How does an antibody grip a surface where charged side chains, nonpolar patches and exposed backbone lie side by side? Covering the nonpolar parts is generally favorable, but a polar group taken out of water needs a new partner. That is the problem posed by this site, formed from loops and helices of a Rap1a/Tai family immunity protein from Proteus.

Target sequence: MKKIIFLILLTISPSAFSSAYTAGEIKRFAIASNKAYTKGELSNKELMEASIFQGYVAGIYDSGEGIYYCPPIDATLVTLNKGVIKYILNNRVPDSSSGMSLVVKSLMSAFPCGR

Starting antibody Fv: VH: QVQLVQSGAEVKKPGSSVKVSCKASGYTYTGYILHWVRQAPGQGLEWIGYIIPENGILEYNQKFKDKATITADESTNTAYMELSSLRSEDTAVYYCARTIGTEKYWGQGTLVTVSS VL: DIQMTQSPSTLSASVGDRVTITCSASSSVTNLHWYQQKPGKAPKLLIYTVSNLASGVPARFSGSGSGTEFTLTISSLQPDDFATYYCHQTTSTPFTFGQGTKVEVK

In silico complex, binder last:
């Protein structure tokens, strides 16, 4: 009797996680952030884009540090942002791909865990 | 494991320049930051700047922006710091330090004495 | 610039004493580290990111704090612990050190 310990749990799909931004959008925001590091004079639109970039990188860093990437303990948020910018300049990433994946790969490339 | 060996002590006249080297030996890592730090006689520690040799990212303490030039040669695993327009106040021990994840490695220090 | 102020500047202690050194930042920091330095030697990392013991550092060393106030504690001072101690922030550039705390024989 009672083989109906059910399986309701089998109908629960894992939550789908999607990137808030595409790689193409992140590349555009990175250009604005890079302009801030090299020139300093930004339009209001560019200030907003640079701020979005910096916040996005910070959030992804916080969620994956010590798991996917291991920056030195004295790396700053500026260090991380510049690392992502350098990756974008030196690598081809499809614009339609995930902005999250671009940032994760950038941090993994610049600051691998282990060895 | 990682050892940082710096160039020897220097005695310089005011107005001259000096270039200090910092060569790493042992297993080579990527994703590290290389710092320069100075300590004047009987004084505390003062951060000058860093380089990430893998991608050339640089940051300077604004105080040293016109004093120090930090470079690296990846092919020889050697970092450099050039100090220009030396003054007696630049007399200090200059350290290189490498941070790899949670590990910190220091060179032995290079005494630069600026004296007429 | 974030200024780091240590207290005390000098501390006289005996082997076996509990030693506490404080570090105050002029604004909030998260990446706070502690270094030990002996005369003629390079600094040595003791504690990274407030409370994490660096590799090879004895368990008598501990760090705590948050925001602007931080503490290095040596639970039972040993002969090897007479040295100068620095706090160091790497939250924002310029990276800055405290002025140092010399721990010397009583």
């Amino acid at each position: 009797m009672k083989k109906i310990i059910f399986l309701i749990l089998l109908t629960i799909s894992p939550s789908a996680f999607s990137s808030a931004y595409t790689a193409g959008e992140i590349k555009r925001f990175a250009i604005a952030s890079n302009k801030a590091y090299t020139k300093g004079e930004l339009s209001n639109k560019e200030l907003m884009e640079a701020s979005i970039f910096q916040g996005y990188v910070a959030g992804i860093y916080d969620s994956g540090e010590g798991i996917y990437y291991c920056p030195p303990i004295d790396a700053t948020l500026v260090t991380l942002n510049k690392g992502v910018i350098k990756y974008i300049l030196n690598n081809r990433v499809p614009d339609s791909s995930s902005g999250m994946s671009l940032v994760v790969k950038s941090l993994m490339s610049a600051f691998p865990c282990g060895r | 494991q990682v050892q940082l060996v710096q160039s020897g002590a220097e005695v310089k006249k005011p107005g001259s320049s000096v270039k200090v080297s910092c060569k790493a030996s042992g297993y080579t890592y990527t994703g590290y930051i290389l710092h320069w730090v100075r300590q004047a006689p009987g004084q505390g520690l003062e951060w000058i700047g860093y380089i990430i040799p893998e991608n050339g990212i640089l940051e300077y303490n604004q105080k040293f922006k016109d004093k120090a030039t930090i470079t690296a040669d990846e092919s020889t695993n050697t970092a450099y710091m050039e100090l220009s327009s030396l003054r007696s106040e630049d007399t200090a021990v200059y350290y290189c330090a490498r941070t790899i994840g949670t590990e910190k490695y220091w060179g032995q220090g290079t005494l630069v004495t600026v004296s007429s | 610039d974030i200024q780091m102020t240590q207290s005390p500047s000098t501390l006289s202690a005996s082997v076996g004493d509990r030693v506490t050194i404080t570090c105050s930042a002029s604004s909030s920091v998260t990446n706070l580290h502690w270094y030990q330095q002996k005369p003629g030697k390079a600094p040595k990392l003791l504690i990274y990111t407030v409370s994490n013991l660096a590799s090879g550092v004895p368990a008598r060393f501990s760090g705590s704090g948050s925001g602007t106030e931080f503490t290095l504690t040596i639970s039972s001072l040993q002969p090897d612990d007479f040295a100068t101690y620095y706090c160091h922030q790497t939250t924002s550039t310029p990276f800055t050190f405290g002025q140092g705390t010399k721990v010397e024989v009583k």

Binder residues are marked HC for the heavy chain or LC for the light chain, and unmarked residues belong to the target. Numbering runs sequentially along each chain and follows no antibody scheme. Every structure, and every judgment that a change raises, lowers or preserves binding, is computed rather than measured.

## Step 1: HC 55 and LC 49

Where does the variant with HC N55W and LC T49A land relative to the starting design? Above it, in predicted binding.

In CDR-H2, HC Asn55 makes a backbone hydrogen bond to Lys86. Tryptophan gives that up and lays its broad ring against Leu80, Gly83, Ala110 and Phe111, a nonpolar patch that plausibly suits it. In CDR-L2, LC Ala49 loses threonine's faint contact with Ile73. Elsewhere, HC Glu54 now meets Ala110, and LC Asn31 hydrogen-bonds to the Ile73 backbone. The two changes share the credit, and both are carried forward.

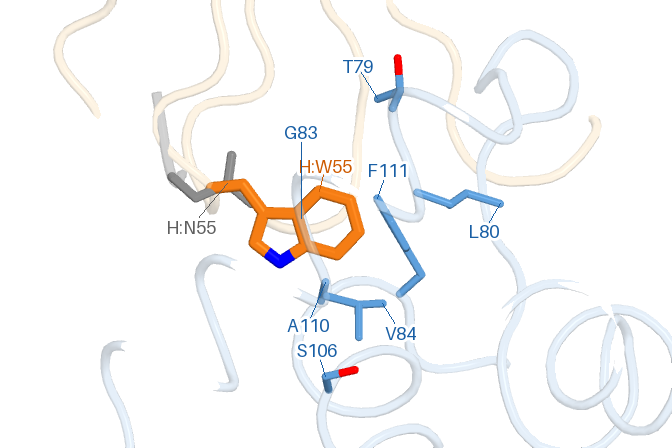
HC N55W near Leu80, Gly83, Ala110 and Phe111, with the old side chain gray, the new one orange and target residues blue. The close-ups each come from a single predicted structure, whose polar contacts are dashed; the description keeps to bonds found in a majority of the models.

## Step 2: LC 90

Would LC T90S make this binder worse or better? Neither, the prediction says.

This CDR-L3 residue rests against Asp74 with or without threonine's methyl group, which therefore seems dispensable. The hydrogen bond from LC Asn31 to Ile73 disappears at no evident cost. The change is not kept.

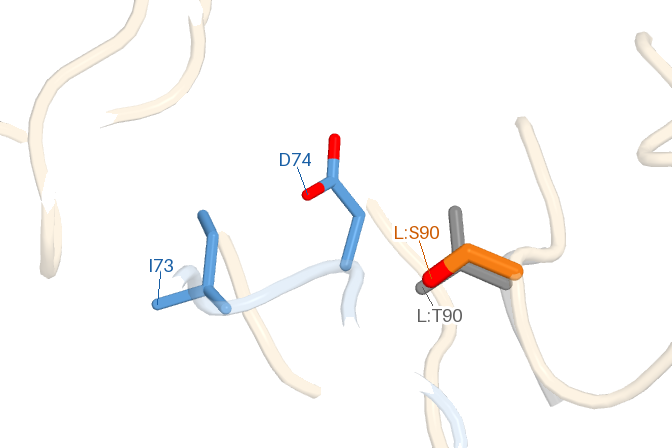
LC T90S beside Ile73 and Asp74.

## Step 3: HC 59 and LC 95

What's the likely effect of HC E59K with LC F95V? Likely a large loss in binding.

Reversing the charge of HC Glu59 breaks its salt bridge with Lys82, while shrinking LC Phe95 removes its contact with Thr76. The antibody settles into a different pose, with HC Lys59 against Lys105. Charge repulsion and lost packing may both contribute, and both changes are dropped.

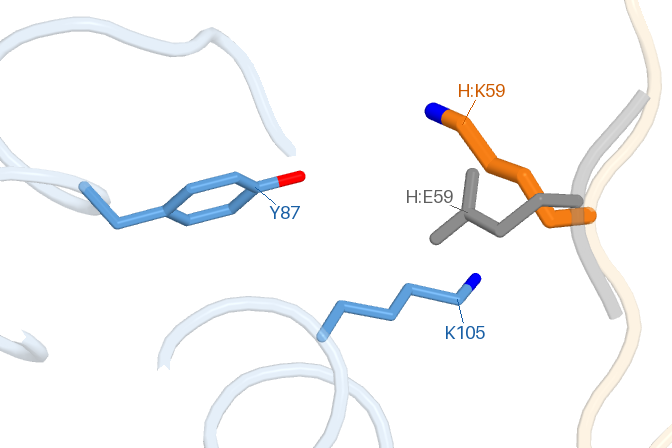
HC E59K near Tyr87 and Lys105, with the old binder laid onto the new pose.

## Step 4: HC 50, LC 48 and LC 90

Are HC Y50G, LC Y48A and LC T90G expected to increase affinity? No; a large decrease is expected.

These changes strip away the hydrogen bond from HC Tyr50 to Thr79, the contact of framework residue LC Tyr48 with Ile73, and that of LC Thr90 with Asp74. The variant cannot be placed reliably on the target, perhaps because so much support goes at once. It is discarded.

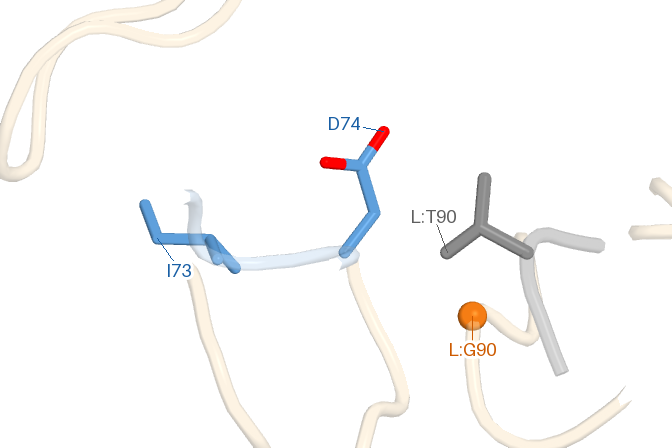
LC T90G beside Ile73 and Asp74.

## Step 5: HC 29, HC 33 and LC 90

Is the binder improved by HC Y29H, HC I33V and LC T90I? It appears not; predicted binding worsens sharply.

In CDR-H1, HC Tyr29 hydrogen-bonds to the Pro112 backbone and lies against Pro112 and Arg115, whereas histidine holds no lasting contact. HC Val33 keeps Pro72 but no longer reaches Ala75. LC Ile90 still touches Asp74, now offering only hydrocarbon to a charged group. LC His33 gains a hydrogen bond to Asp74, but HC Tyr50 loses its bond to Thr79. No single cause can be isolated, and none of the changes stays.

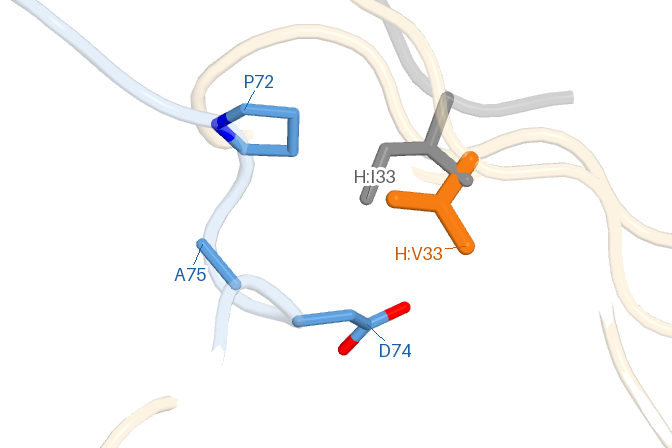
HC I33V with Pro72, Asp74 and Ala75.

## Step 6: HC 27

Is binding increased, decreased or unchanged by HC Y27F? Unchanged, as modelled.

Without its hydroxyl, this CDR-H1 ring no longer stays against Arg115, which suggests that the contact contributes little. The best design so far keeps tyrosine.

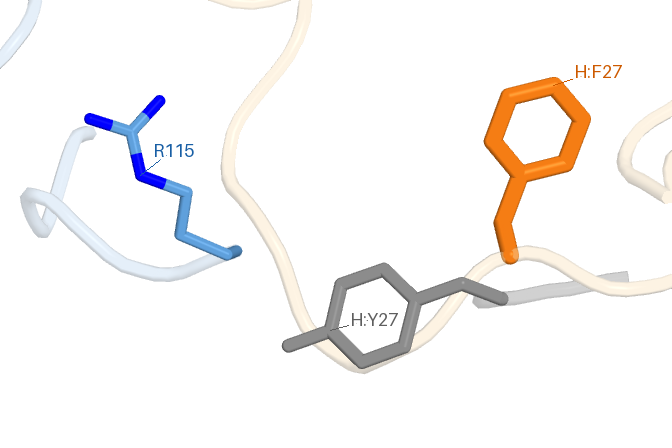
HC Y27F near Arg115.

## Step 7: HC 31 and 57

Where do HC G31D and HC I57M land relative to the best design so far? Far below it, by prediction.

HC Gly31 only grazes Pro72, Ala110 and Phe111. Aspartate brings a charge to this nonpolar neighborhood and brushes Arg115 without forming a salt bridge. HC Met57 touches Lys82, as isoleucine does. Nearby, HC Trp55 trades Leu80 for Thr79 and Lys86, HC Tyr50 loses its hydrogen bond, and HC Glu54 leaves Ala110. Either change could be unsettling CDR-H2, and both are dropped.

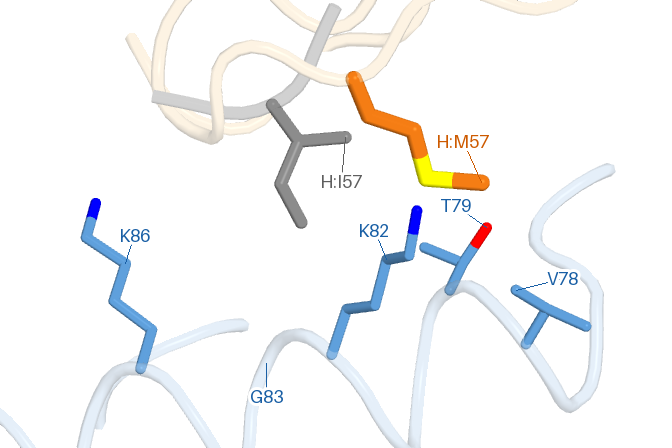
HC I57M near Thr79, Lys82 and Lys86.

## Step 8: HC 50

Would HC Y50I make binding worse or better? Worse, according to the prediction.

Isoleucine cannot replace tyrosine's hydrogen bond to Thr79 and finds no stable contact of its own. No other residue steps in, so the cost may come from leaving Thr79 without a polar partner. Tyrosine stays.

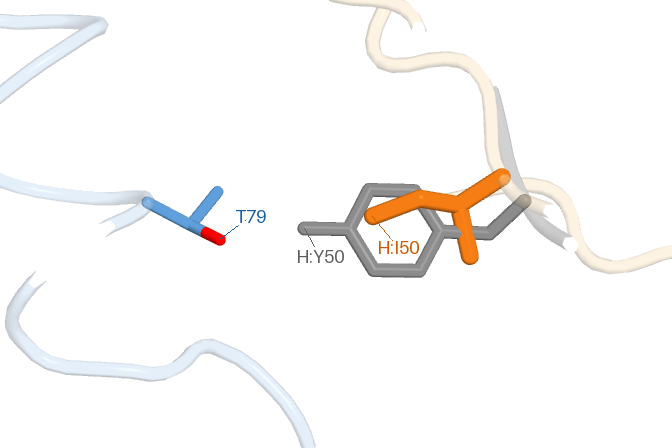
HC Y50I near Thr79.

## Step 9: HC 101

What's the likely effect of HC G101Y? Likely a gain in binding.

In CDR-H3, HC Gly101 pairs backbone to backbone with Ile73. Tyrosine preserves that hydrogen bond, adds another to Glu65, and lies against Glu65 and Cys70. A ring with a polar tip seems well suited here, covering surface while giving a carboxylate a partner. HC Trp55 also picks up Thr79. This becomes the best design so far.

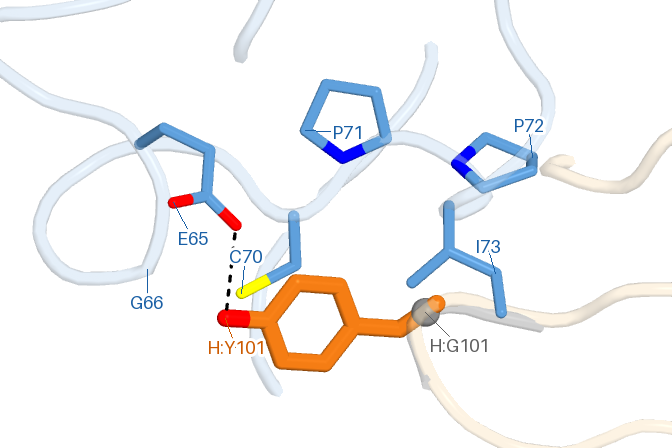
HC G101Y with Glu65, Cys70 and Ile73.

## Step 10: HC 55 and 101

Are HC W55L and HC Y101G expected to increase affinity? No; a decrease is expected.

HC Leu55 still covers Gly83, Ala110 and Phe111 and engages Lys86, but it misses Thr79 and Leu80. HC Gly101 keeps the backbone bond while surrendering Glu65 and Cys70. Undoing the previous step probably explains at least part of the loss, so leucine's own effect is uncertain. Both aromatic residues stay.

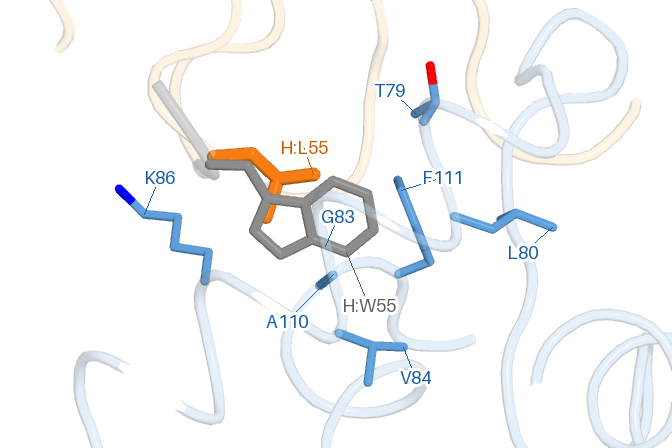
HC W55L near Leu80, Gly83, Lys86 and Phe111.

## Step 11: HC 54, 56 and 103

Is the binder improved by HC E54V, HC G56V and HC E103K? It appears so; predicted binding rises.

HC Val54 meets Ala110 as glutamate does, but without setting a charge against a nonpolar residue. HC Val56 makes a backbone hydrogen bond to Lys86, where glycine has no lasting contact. Neither residue at HC 103 engages the target steadily, so contacts cannot explain any effect of that charge reversal. All three changes are carried forward, their separate shares unknown.

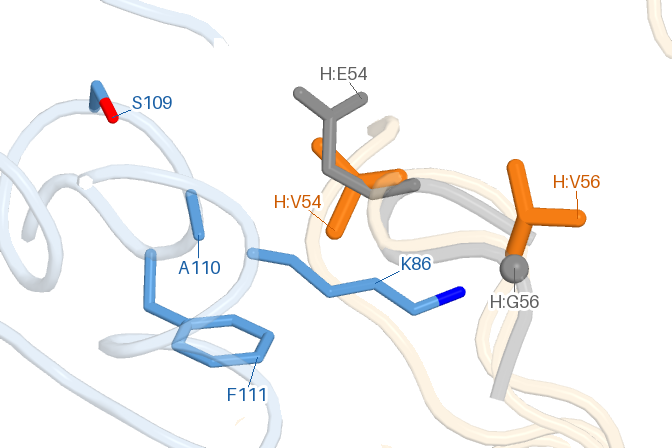
HC E54V and HC G56V with Lys86, Ser109, Ala110 and Phe111.

## Step 12: HC 55, 101 and 102

Is binding increased, decreased or unchanged by HC W55L, HC Y101G and HC T102I? Greatly decreased, as computed.

Both rings go again, along with HC Thr102, which rests on Ile73. The binder shifts to another pose: HC Leu55 meets Tyr68 and Met100, HC Gly101 pairs with the Ile67 backbone, and HC Ile102 touches Cys113. The steeper fall than in step 10 may implicate HC T102I, though the surrounding design also differs. Nothing is kept.

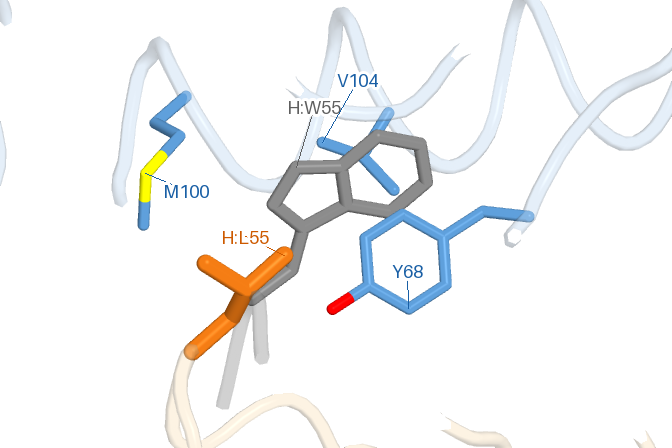
HC W55L near Tyr68, Met100 and Val104, with the old binder laid onto the new pose.

## Step 13: HC 50

Where does HC Y50N land relative to the best design so far? On par, in predicted binding.

Like isoleucine in step 8, asparagine loses touch with Thr79. This time, however, HC Ile52 comes against Thr79, and HC Glu59 hydrogen-bonds to it at the expense of the Lys82 salt bridge. The two results suggest that Thr79 needs a polar partner, which need not be HC 50. With no predicted gain, tyrosine stays.

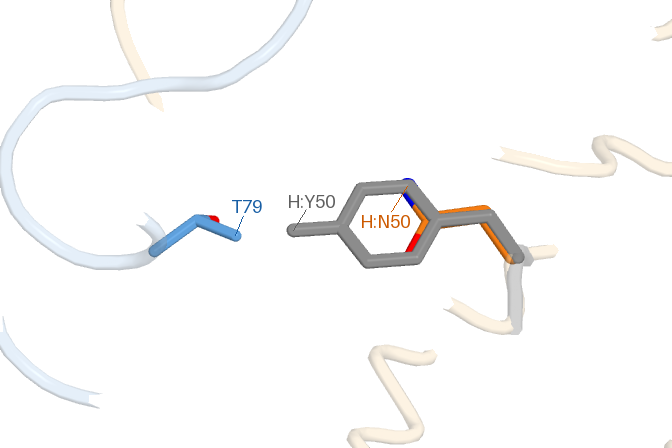
HC Y50N near Thr79.

## Step 14: HC 99 and 101

What's the likely effect of HC T99V with HC Y101N? Likely a loss in binding.

HC Val99 mimics threonine's shape and still sits against Pro72 and Asp74, but it has no hydroxyl to hydrogen-bond to Asp74. HC Asn101 retains the backbone bond to Ile73 while losing Glu65 and Cys70. Either loss could matter, and both changes are dropped.

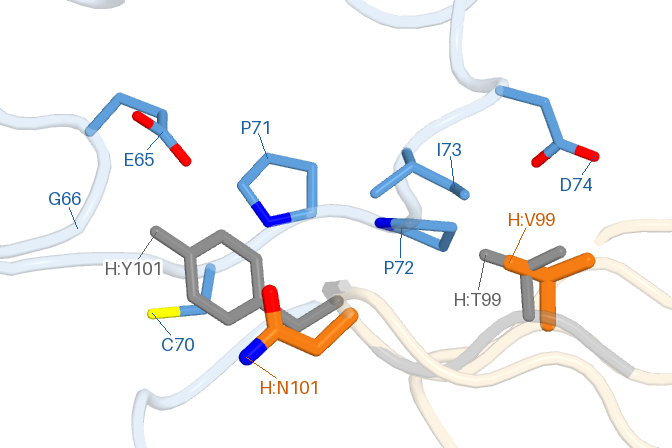
HC Y101N and HC T99V with Glu65, Cys70, Pro72 and Asp74.

## Step 15: HC 31

Is HC G31M expected to increase affinity? No; a decrease is expected.

Methionine presses against Pro72 and Phe111, which glycine only skims. Yet HC Tyr29 loses its hold on Pro112, and HC Trp55 loses the backbone hydrogen bond it has by now formed with Lys86. Bulk here may displace neighboring contacts, a reading that also fits the aspartate of step 7. Glycine stays.

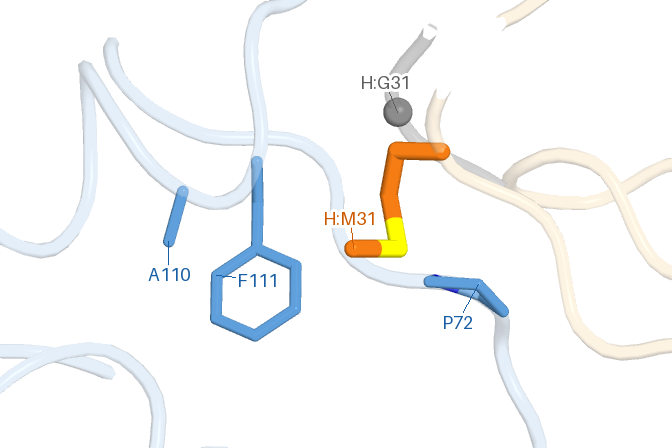
HC G31M with Pro72, Ala110 and Phe111.

## Step 16: HC 32, HC 57 and LC 92

Is the binder improved by HC Y32S, HC I57L and LC S92H? It appears not; predicted binding stays about the same.

HC Ser32, like tyrosine, only brushes Pro72 and Phe111. HC Leu57 keeps Lys82 and Lys86 and adds Thr79, while LC His92 loses a faint contact with Thr76. Elsewhere, HC Gly31 pairs with the Ala110 backbone and HC Ile52 meets Phe111, but HC Tyr29 releases Pro112 and HC Ile33 leaves Asp74. Gains and losses may cancel, and the changes are not adopted.

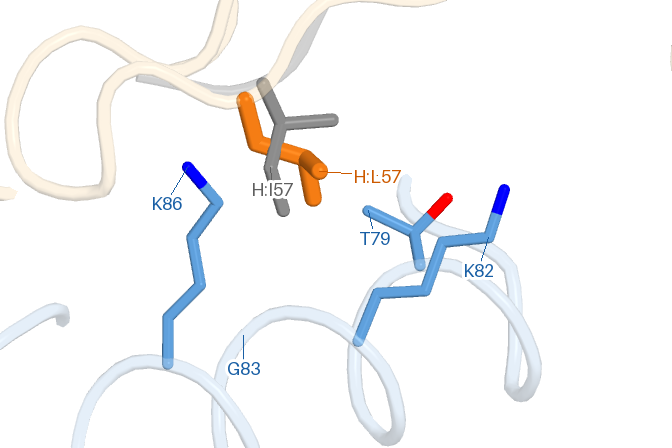
HC I57L with Thr79, Lys82, Gly83 and Lys86.

## Step 17: HC 55 and 99

Is binding increased, decreased or unchanged by HC W55T and HC T99H? Sharply decreased, by prediction.

No dependable pose emerges, so any explanation is tentative. Threonine is probably too small for the patch under HC Trp55, and histidine may crowd Pro72 and Asp74, where HC Thr99 fits. Both changes are discarded.

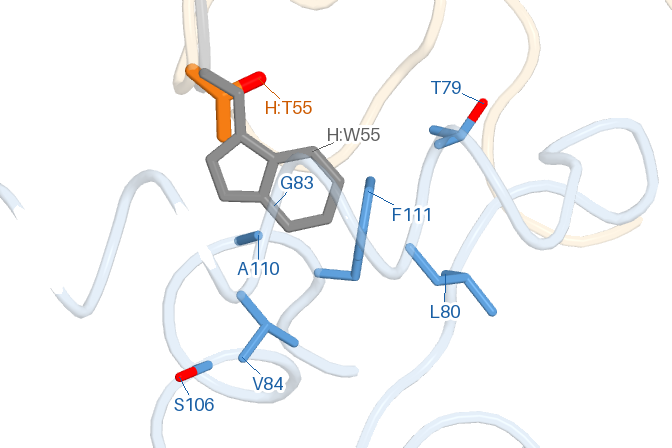
HC W55T near Leu80, Gly83, Ala110 and Phe111.

## The resulting design

The best design overall comes from step 11 and carries HC E54V, N55W, G56V, G101Y and E103K, plus LC T49A. It is predicted to bind far better than the start, and its interface is modelled with confidence.

Final sequence: VH: QVQLVQSGAEVKKPGSSVKVSCKASGYTYTGYILHWVRQAPGQGLEWIGYIIPVWVILEYNQKFKDKATITADESTNTAYMELSSLRSEDTAVYYCARTIYTKKYWGQGTLVTVSS VL: DIQMTQSPSTLSASVGDRVTITCSASSSVTNLHWYQQKPGKAPKLLIYAVSNLASGVPARFSGSGSGTEFTLTISSLQPDDFATYYCHQTTSTPFTFGQGTKVEVK

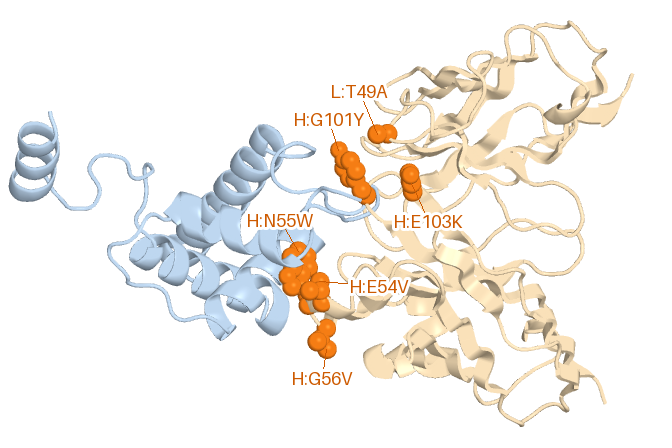
The final complex, with the target pale blue, the binder pale orange and side chains that differ from the start as orange spheres.

The predictions favor large aromatic side chains at two places: tyrosine at HC 101, reaching Glu65 and Cys70, and tryptophan at HC 55, over the patch around Gly83 and Phe111. Only the tyrosine shows its benefit alone; the tryptophan and its flanking valines arrive with other changes.

Around Asp74, the favored design places polar partners, namely HC His35, HC Thr99 and HC Lys104, with threonine or serine acceptable at LC 90. HC Ile33, HC Thr102, LC Tyr48 and LC Phe95 line the loop from Pro72 to Thr76. HC Tyr50 supplies a hydrogen bond to Thr79, acidic HC Glu59 faces Lys82, and a branched nonpolar residue suits HC 57.

The predictions argue against adding bulk at HC 31 or leaving Thr79 without a polar partner. Less certainly, since these changes come in combinations, they also disfavor a positive charge at HC 59, losing the hydroxyl at HC 99, and trimming the side chains that line the Asp74 loop.